Engineer: The target is a putative quinol monooxygenase from Alphaproteobacteria, possibly a single domain of it, and the binder is a nanobody. Where do they meet?

Target: MFAVTVTFQVDPSQITPFKAAMRINAQSTLTQEEGCRQFDVCTTPERPSEVFLYEIYDNEAAFKSHMTTSHFEAFGQATKGMVISKDVKLFSEVQR

Starting nanobody: QVQLQESGGGVVGPGGSLRLACAFSGRIDSIFPIAWFRQTPGEERDFVAAIILASGFTSYGDFVEGRFTITRDNAKNTVNLQMNFLKPEDTADYYCAAKELDGYGYRYGYWGQGTQVTVSS

A model of the two together, with the target as the first chain:
Amino acid sequence: MFAVTVTFQVDPSQITPFKAAMRINAQSTLTQEEGCRQFDVCTTPERPSEVFLYEIYDNEAAFKSHMTTSHFEAFGQATKGMVISKDVKLFSEVQR
Amino acid sequence: QVQLQESGGGVVGPGGSLRLACAFSGRIDSIFPIAWFRQTPGEERDFVAAIILASGFTSYGDFVEGRFTITRDNAKNTVNLQMNFLKPEDTADYYCAAKELDGYGYRYGYWGQGTQVTVSS
């Protein structure tokens, strides 16, 4: 298993269209990619412009394959200019 | 245990249509997708289409280009794939798949035996 966390800080004026694009990206990833086990989109009212992703893949190769998909590219194009910052962390060991 | 059975494959000329059906039994969590994949011998499986039973959300592989439509029939416990404007490149074994929960999340762990689609020139 290979875990990925992403924290987005999003332009507050664009948070609604960002979340709409993210829902499509998450559902496309979960439906289309055999190598994706989990893709959670997390938000909280206390930080309304922050979006946190928790992603589980079969392995690192599956995560790299995810980044080559047309829905990943479409998400990037749809959200261009909306993201103030993005923090990505990779975890090669997942214990349950 | 979930069981899946495909039907509706066959031989058709270019530009023709086929309708595949996936009959399923057992407990399937409706918030997860049922999907169609296809495979040509010696190649990796390609994603064709998926539908989430609860919401009706659908997604399609890029090569579909609007030619296929996935639907659900809850009364018959089936998911159907209408395939129009078929091309020789669509020739493959078509598999129905459903998600299985394991210790790390959900994966397509339930698979039918497949149904052959042949588009002859």
């Amino acid at each position: 298993m290979f875990a990925v966390t992403v924290t987005f800080q999003v332009d507050p004026s664009q948070i609604t269209p960002f979340k709409a694009a993210m829902r499509i990206n998450a559902q496309s990833t979960l439906t289309q990619e055999e190598g994706c086990r989990q893709f959670d989109v997390c938000t909280t009212p206390e930080r309304p412009s922050e979006v946190f992703l928790y992603e589980i893949y079969d392995n690192e190769a599956a995560f790299k394959s995810h980044m080559t998909t047309s829905h990943f590219e479409a998400f990037g194009q749809a959200t261009k200019g909306m993201v103030i910052s993005k923090d990505v962390k990779l975890f090669s060991e997942v214990q349950r | 245990q979930v069981q899946l059975q495909e039907s509706g494959g066959g031989v058709v000329g270019p530009g023709g249509s086929l309708r595949l059906a996936c009959a399923f039994s057992g407990r399937i969590d409706s918030i997860f997708p049922i999907a169609w994949f296809r495979q040509t011998p010696g190649e990796e499986r390609d994603f064709v289409a998926a539908i989430i039973l609860a919401s009706g959300f659908t997604s399609y592989g890029d090569f579909v280009e609007g030619r296929f439509t996935i639907t659900r029939d809850n009364a018959k416990n089936t998911v159907n794939l209408q395939m129009n404007f078929l091309k020789p490149e669509d020739t493959a074994d078509y598999y129905c798949a459903a998600k299985e929960l394991d210790g790390y999340g959900y994966r397509y762990g339930y698979w039918g035996q497949g149904t052959q689609v042949t588009v002859s020139s």

Analyst: Mainly at the end of a target helix, around Thr31 and Gln32, and along the following loop and strand, through Glu34 to Arg37. Numbering is sequential along each chain, with no antibody scheme. Every structure and binding verdict here comes from computation rather than experiment.

Engineer: With F57Q and R107V, would you call the nanobody a stronger or weaker binder?

Analyst: Far weaker, by prediction. In the starting design, Phe57 in CDR2 lies against the target's Gln27 and Thr31, and Arg107 in CDR3 against its Arg37. The mutant has no reliable docking arrangement, and either substitution could be responsible.

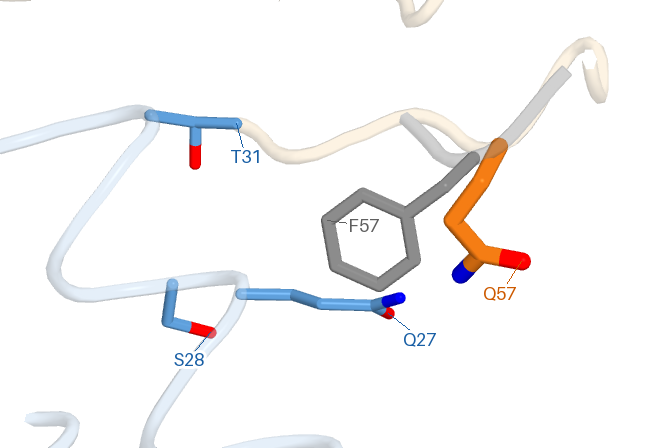
F57Q beside Gln27, Ser28 and Thr31, with the old side chain gray, the new one orange and target residues blue. Dashes in these pictures mark polar contacts in a single prediction; the discussion ignores those that don't recur across predictions.

Engineer: Should I prioritize I52V with Y108R?

Analyst: No, predicted binding falls sharply. Ile52 in CDR2 touches target Thr31, and Tyr108 in CDR3 hydrogen-bonds to that residue's backbone. Shortening one and replacing the other's ring plausibly loosens both holds, and the mutant cannot be placed with confidence.

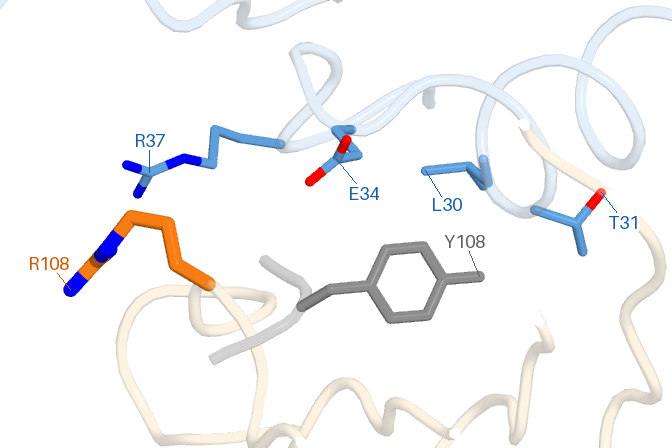
Y108R near the target's Leu30, Thr31, Glu34 and Arg37.

Engineer: Can I order Y104L with R107L without worrying about losing binding?

Analyst: No, expect a large drop. Tyr104 in CDR3 rests on the target's Met1 and Arg96. Leucine at 107 removes a positive charge near target Arg37, which sounds helpful, yet the pair leaves no dependable complex.

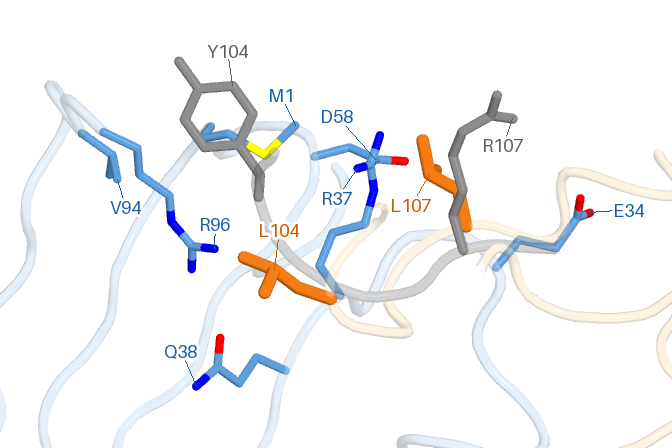
Y104L and R107L near the target's Met1, Arg37 and Arg96.

Engineer: Does the S59T, G105S mutant hold on as well as before?

Analyst: No, much less well in the model. Ser59 in CDR2 hydrogen-bonds to target Thr31 and touches Gln32, while Gly105 in CDR3 grazes Arg37 and Arg96. Both substitutions add bulk, and the binding position becomes uncertain.

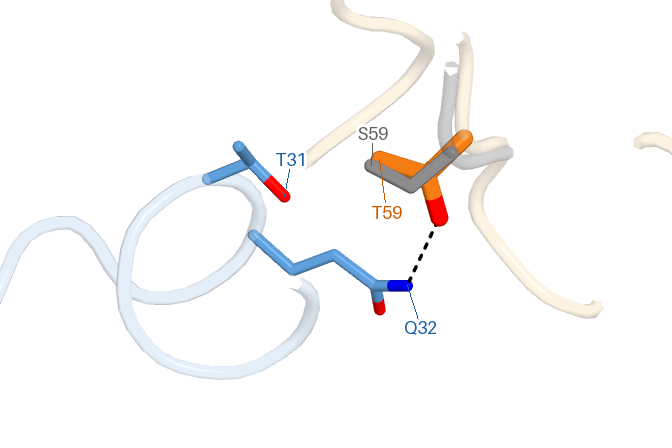
S59T beside the target's Thr31 and Gln32.

Engineer: Is S59T alone stronger or weaker?

Analyst: Weaker, as computed. Thr59 still touches target Gln32 but loses the hydrogen bond to Thr31, perhaps because its extra methyl misaligns the hydroxyl. The milder drop suggests G105S adds harm in the previous mutant.

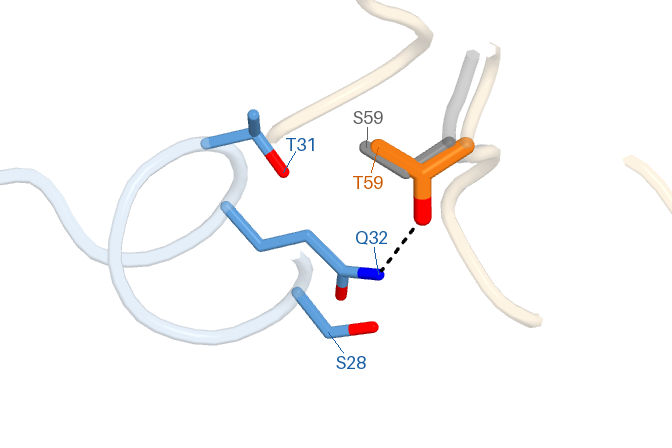
S59T with the target's Ser28, Thr31 and Gln32.

Engineer: Does G103Y with G105Q and R107K deserve priority?

Analyst: No, modelled binding falls steeply, with no credible placement. Both CDR3 glycines only brush the target, near Arg96. Large side chains may crowd the loop or restrict its bends, but their effect cannot be separated from the lysine's.

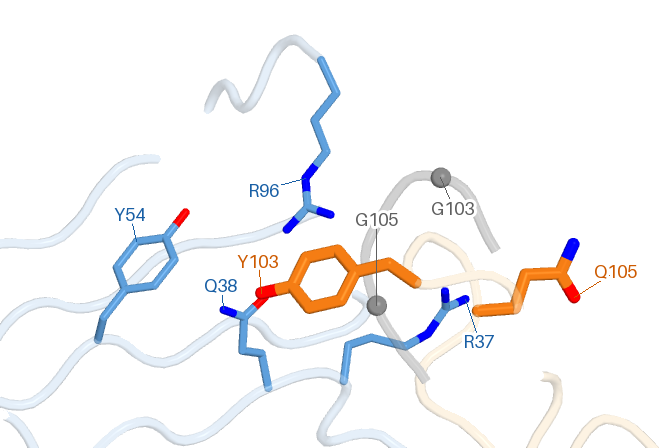
G103Y and G105Q near the target's Arg37, Gln38 and Arg96.

Engineer: Is S59A with D102G safe to order?

Analyst: No, binding is predicted to drop. Ala59 keeps contact with target Gln32 but has no hydroxyl for Thr31, and glycine at 102 in CDR3 gives up aspartate's salt bridge to Arg37. Either loss could matter, though the first echoes S59T.

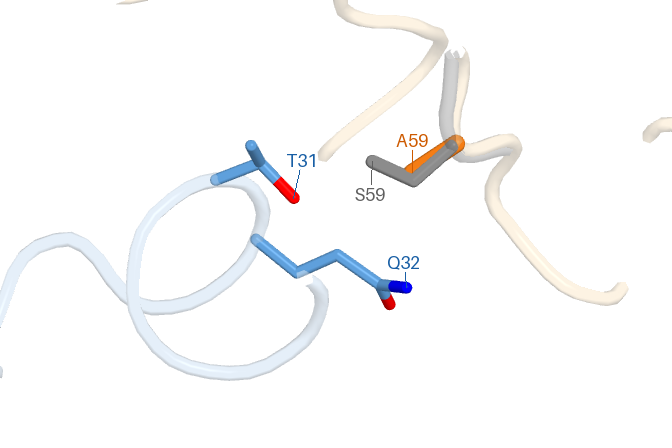
S59A beside the target's Thr31 and Gln32.

Engineer: Does D102W with G105E hold the target as well?

Analyst: No, its predicted hold is far poorer, and the docking is unreliable. Tryptophan cannot form Asp102's salt bridge to target Arg37. Glutamate at 105 might seem suited to the nearby target arginines, but it does not rescue the pair.

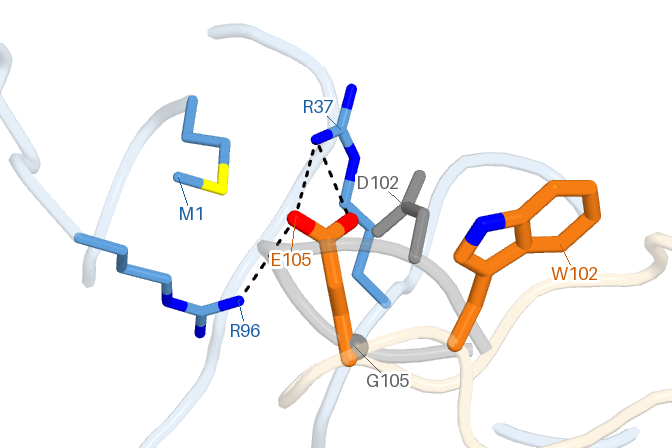
G105E and D102W near the target's Met1, Arg37 and Arg96.

Engineer: Do P33E, F57E and Y104F make it stronger or weaker?

Analyst: Much weaker in the prediction, with no trustworthy complex. Pro33 in CDR1 and Phe57 both lie against target Thr31, so the glutamates may be burying unpaired charges. Phe104 loses only a hydroxyl, but its share is unknown.

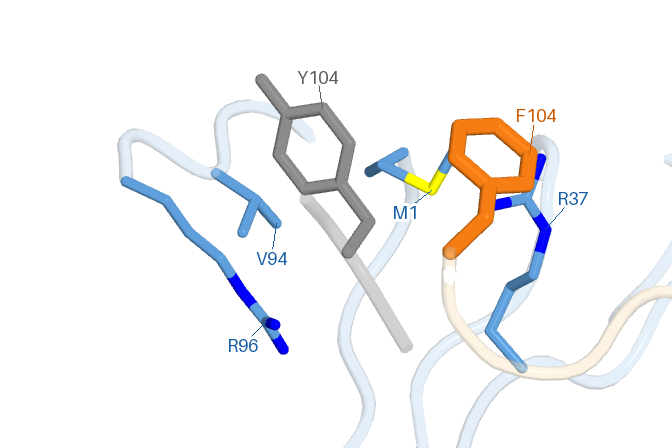
Y104F near the target's Met1, Arg37 and Arg96.

Engineer: Should I prioritize A50N with F57Q?

Analyst: No, computed binding plunges. Ala50 in CDR2 also sits against target Thr31. Two polar amides replace nonpolar contacts with the helix, a likely reason the mutant finds no convincing fit.

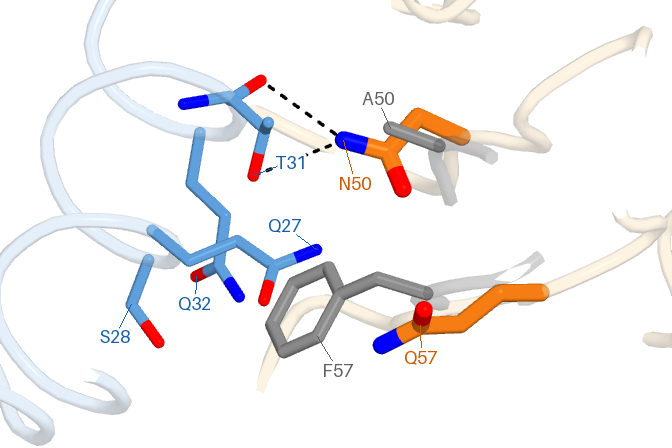
F57Q and A50N near the target's Gln27, Thr31 and Gln32.

Engineer: Can I order D29S, S55D and G103P together without losing binding?

Analyst: Yes, predicted binding improves, and this becomes the running best. Position 55 in CDR2 goes from no lasting contact to a salt bridge with target Arg23. Position 29 in CDR1 stays off the interface, and Pro103 still just brushes Arg96, possibly stiffening CDR3. The binder's Lys99 gains a hydrogen bond to the target's Cys36 backbone, and its Tyr106 backbone gains one to Arg37. No single substitution can take the credit.

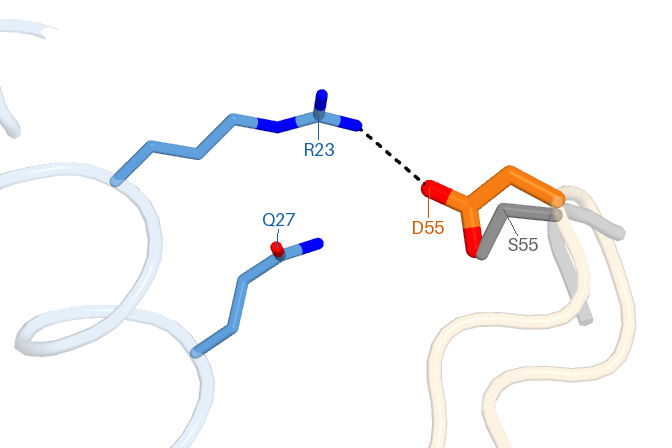
S55D with the target's Arg23 and Gln27.

Engineer: Does that design still hold on as well with I28T?

Analyst: Yes, and even better in the model, so it becomes the running best. Neither residue at this CDR1 position makes steady contact, and the binder's Tyr104 stops resting on target Arg96. The contacts do not explain the gain.

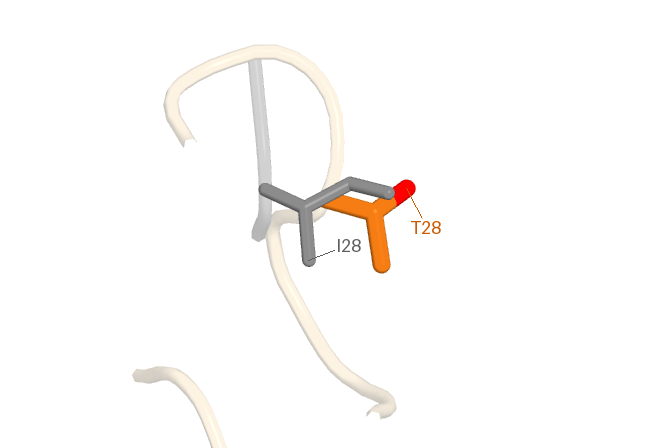
I28T, with no target residue close enough to draw.

Engineer: Would D55S with F57M be stronger or weaker?

Analyst: Far weaker, the prediction says. In the running best, Asp55 pairs with target Arg23 and hydrogen-bonds to Gln27, and serine does neither. Met57 still touches Gln27, but the binder's Ala50 loses Thr31, suggesting a looser CDR2 fit overall.

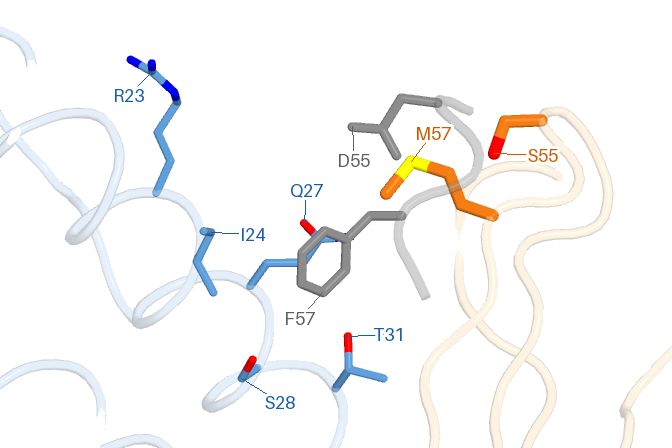
F57M and D55S near the target's Arg23, Gln27 and Thr31.

Engineer: Is A54S worth prioritizing?

Analyst: Not particularly, as predicted binding is about unchanged. Neither alanine nor serine at this CDR2 position engages the target steadily, so the running best keeps alanine.

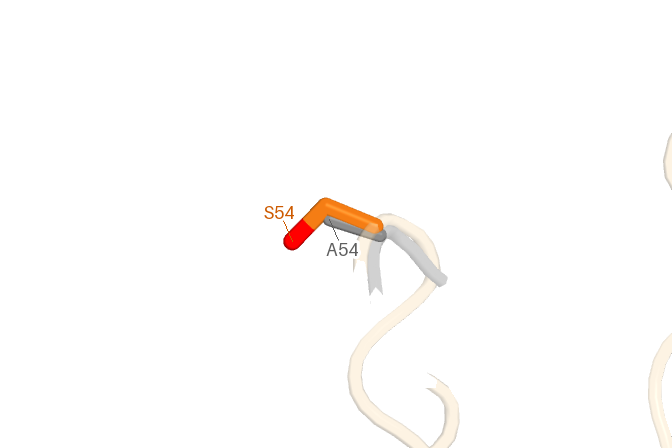
A54S, with no target residue within drawing range.

Engineer: Can I order R107K without worry?

Analyst: No, expect binding to drop greatly. Arg107 lies against target Arg37 despite their like charges, whereas lysine makes no lasting contact. The nanobody shifts, and its Pro103 loses a backbone hydrogen bond to target Arg96. Flat guanidinium groups can stack, which may explain why charge alone is not enough.

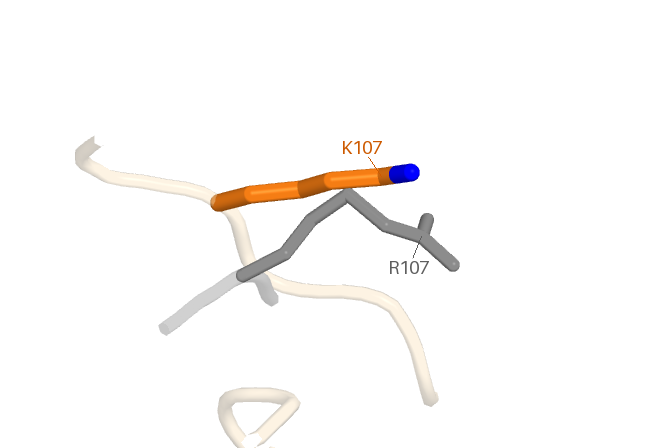
R107K, with no target residue near enough to show.

Engineer: Does F57W with Y106R keep its hold?

Analyst: No, the modelled hold is weaker. Trp57 adds a hydrogen bond to target Gln27 and contact with Thr31, and Arg106 in CDR3 keeps the backbone pairing with Arg37. However, the binder's Asp55 loses its bond to Gln27, and Lys99 its bond to the Glu33 backbone. Those losses may outweigh the gains.

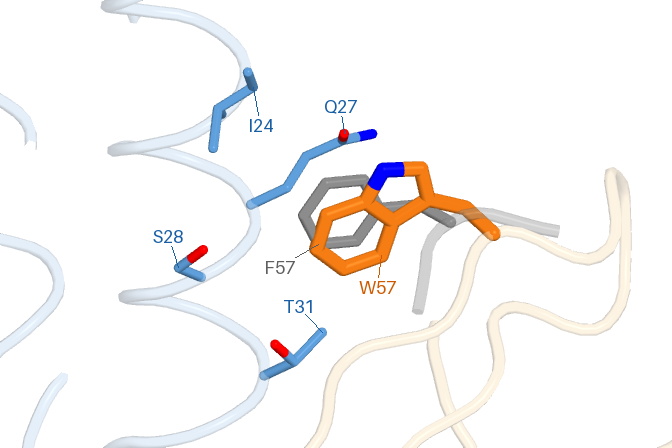
F57W beside the target's Ile24, Gln27, Ser28 and Thr31.

Engineer: Is D55N with Y106L stronger or weaker?

Analyst: Neither, the prediction is comparable and the running best stays. Asn55 gives up the salt bridge to target Arg23 but keeps the hydrogen bond to Gln27, and Leu106 keeps the backbone pairing with Arg37. The salt bridge looks dispensable, unless leucine compensates.

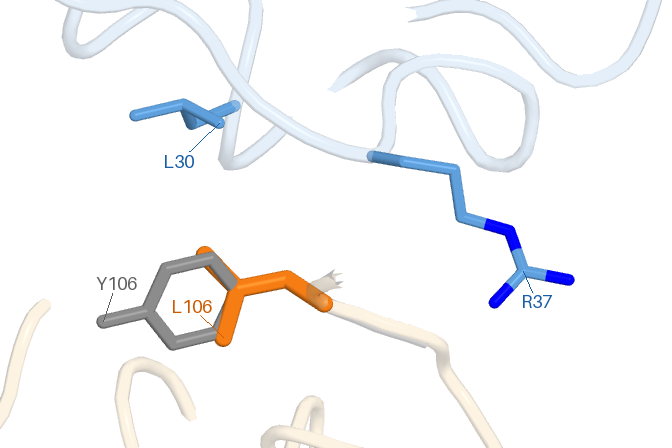
Y106L beside the target's Leu30 and Arg37.

Engineer: Should I prioritize P33A with E100V?

Analyst: Yes, predicted binding rises, making this the running best. Ala33 only grazes target Thr31, where proline rested against it, and position 100 in CDR3 has no steady contact either way. The binder also loses Asp102's salt bridge to Arg37 and Tyr104's contact with Met1, so the contacts leave this gain unexplained.

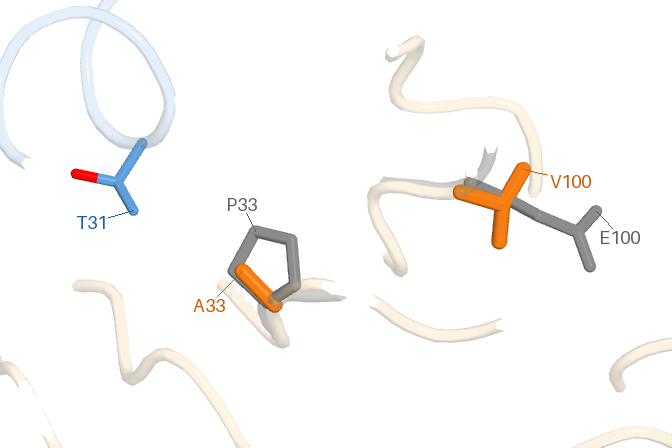
P33A and E100V, with the target's Thr31.

Engineer: Can I order A50E with Y106Q without losing binding?

Analyst: No, a severe loss is predicted, with no reliable placement. Glutamate brings bulk and charge to where Ala50 meets target Thr31, and glutamine replaces the Tyr106 ring that lies on Leu30 and Arg37. Either could be the cause.

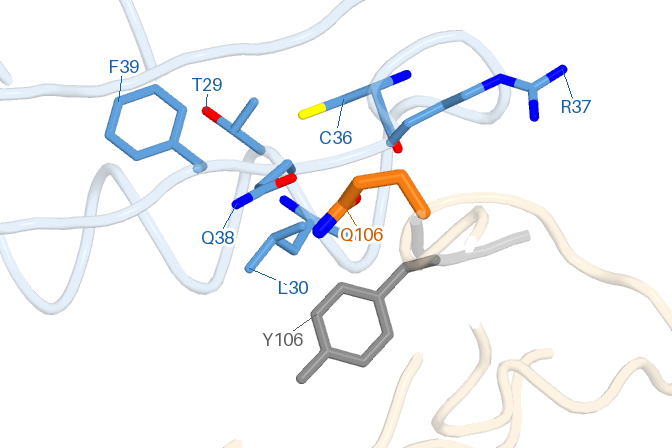
Y106Q near the target's Leu30, Cys36 and Arg37.

Engineer: Which design comes out best overall?

Analyst: The one carrying I28T, D29S, P33A, S55D, E100V and G103P. Its predicted binding is far better than at the start, and its interface is modelled with confidence.

Final nanobody: QVQLQESGGGVVGPGGSLRLACAFSGRTSSIFAIAWFRQTPGEERDFVAAIILADGFTSYGDFVEGRFTITRDNAKNTVNLQMNFLKPEDTADYYCAAKVLDPYGYRYGYWGQGTQVTVSS

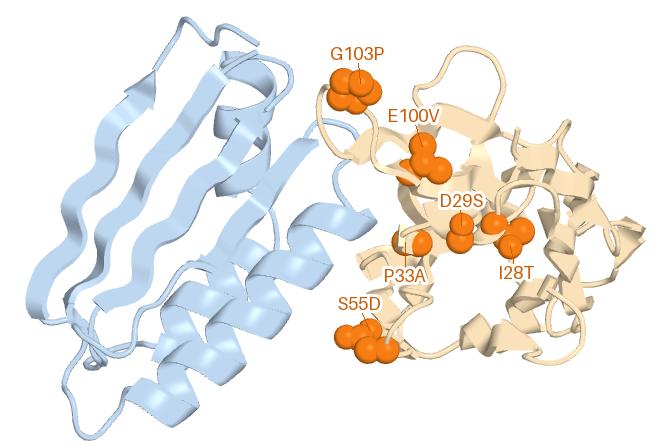
The final complex, with the target pale blue, the nanobody pale orange and side chains that differ from the start as orange spheres.

Engineer: What does this target want from a binder?

Analyst: The predictions favor a close, largely nonpolar fit on the target helix, with Ala50, Ile52 and framework Phe47 around Thr31, and Phe57 along Ile24, Gln27 and Ser28. They favor serine at 59 to hydrogen-bond with Thr31, and aspartate or perhaps asparagine at 55 to reach Gln27.

In CDR3 they favor arginine at 107, with Lys99 and Tyr108 bonding to the target backbone. Position 106 pairs with target Arg37 through its own backbone and appears to accept tyrosine or leucine. Framework Arg45 and Asp62 bond to the target's Glu34 and Ser70, though neither is varied.

The clearest substitutions to avoid are R107K and S59T, each predicted to weaken binding alone. Larger polar residues at 50, replacements for Phe57 and side chains at 105 also fare poorly, but only ever in combination with other changes.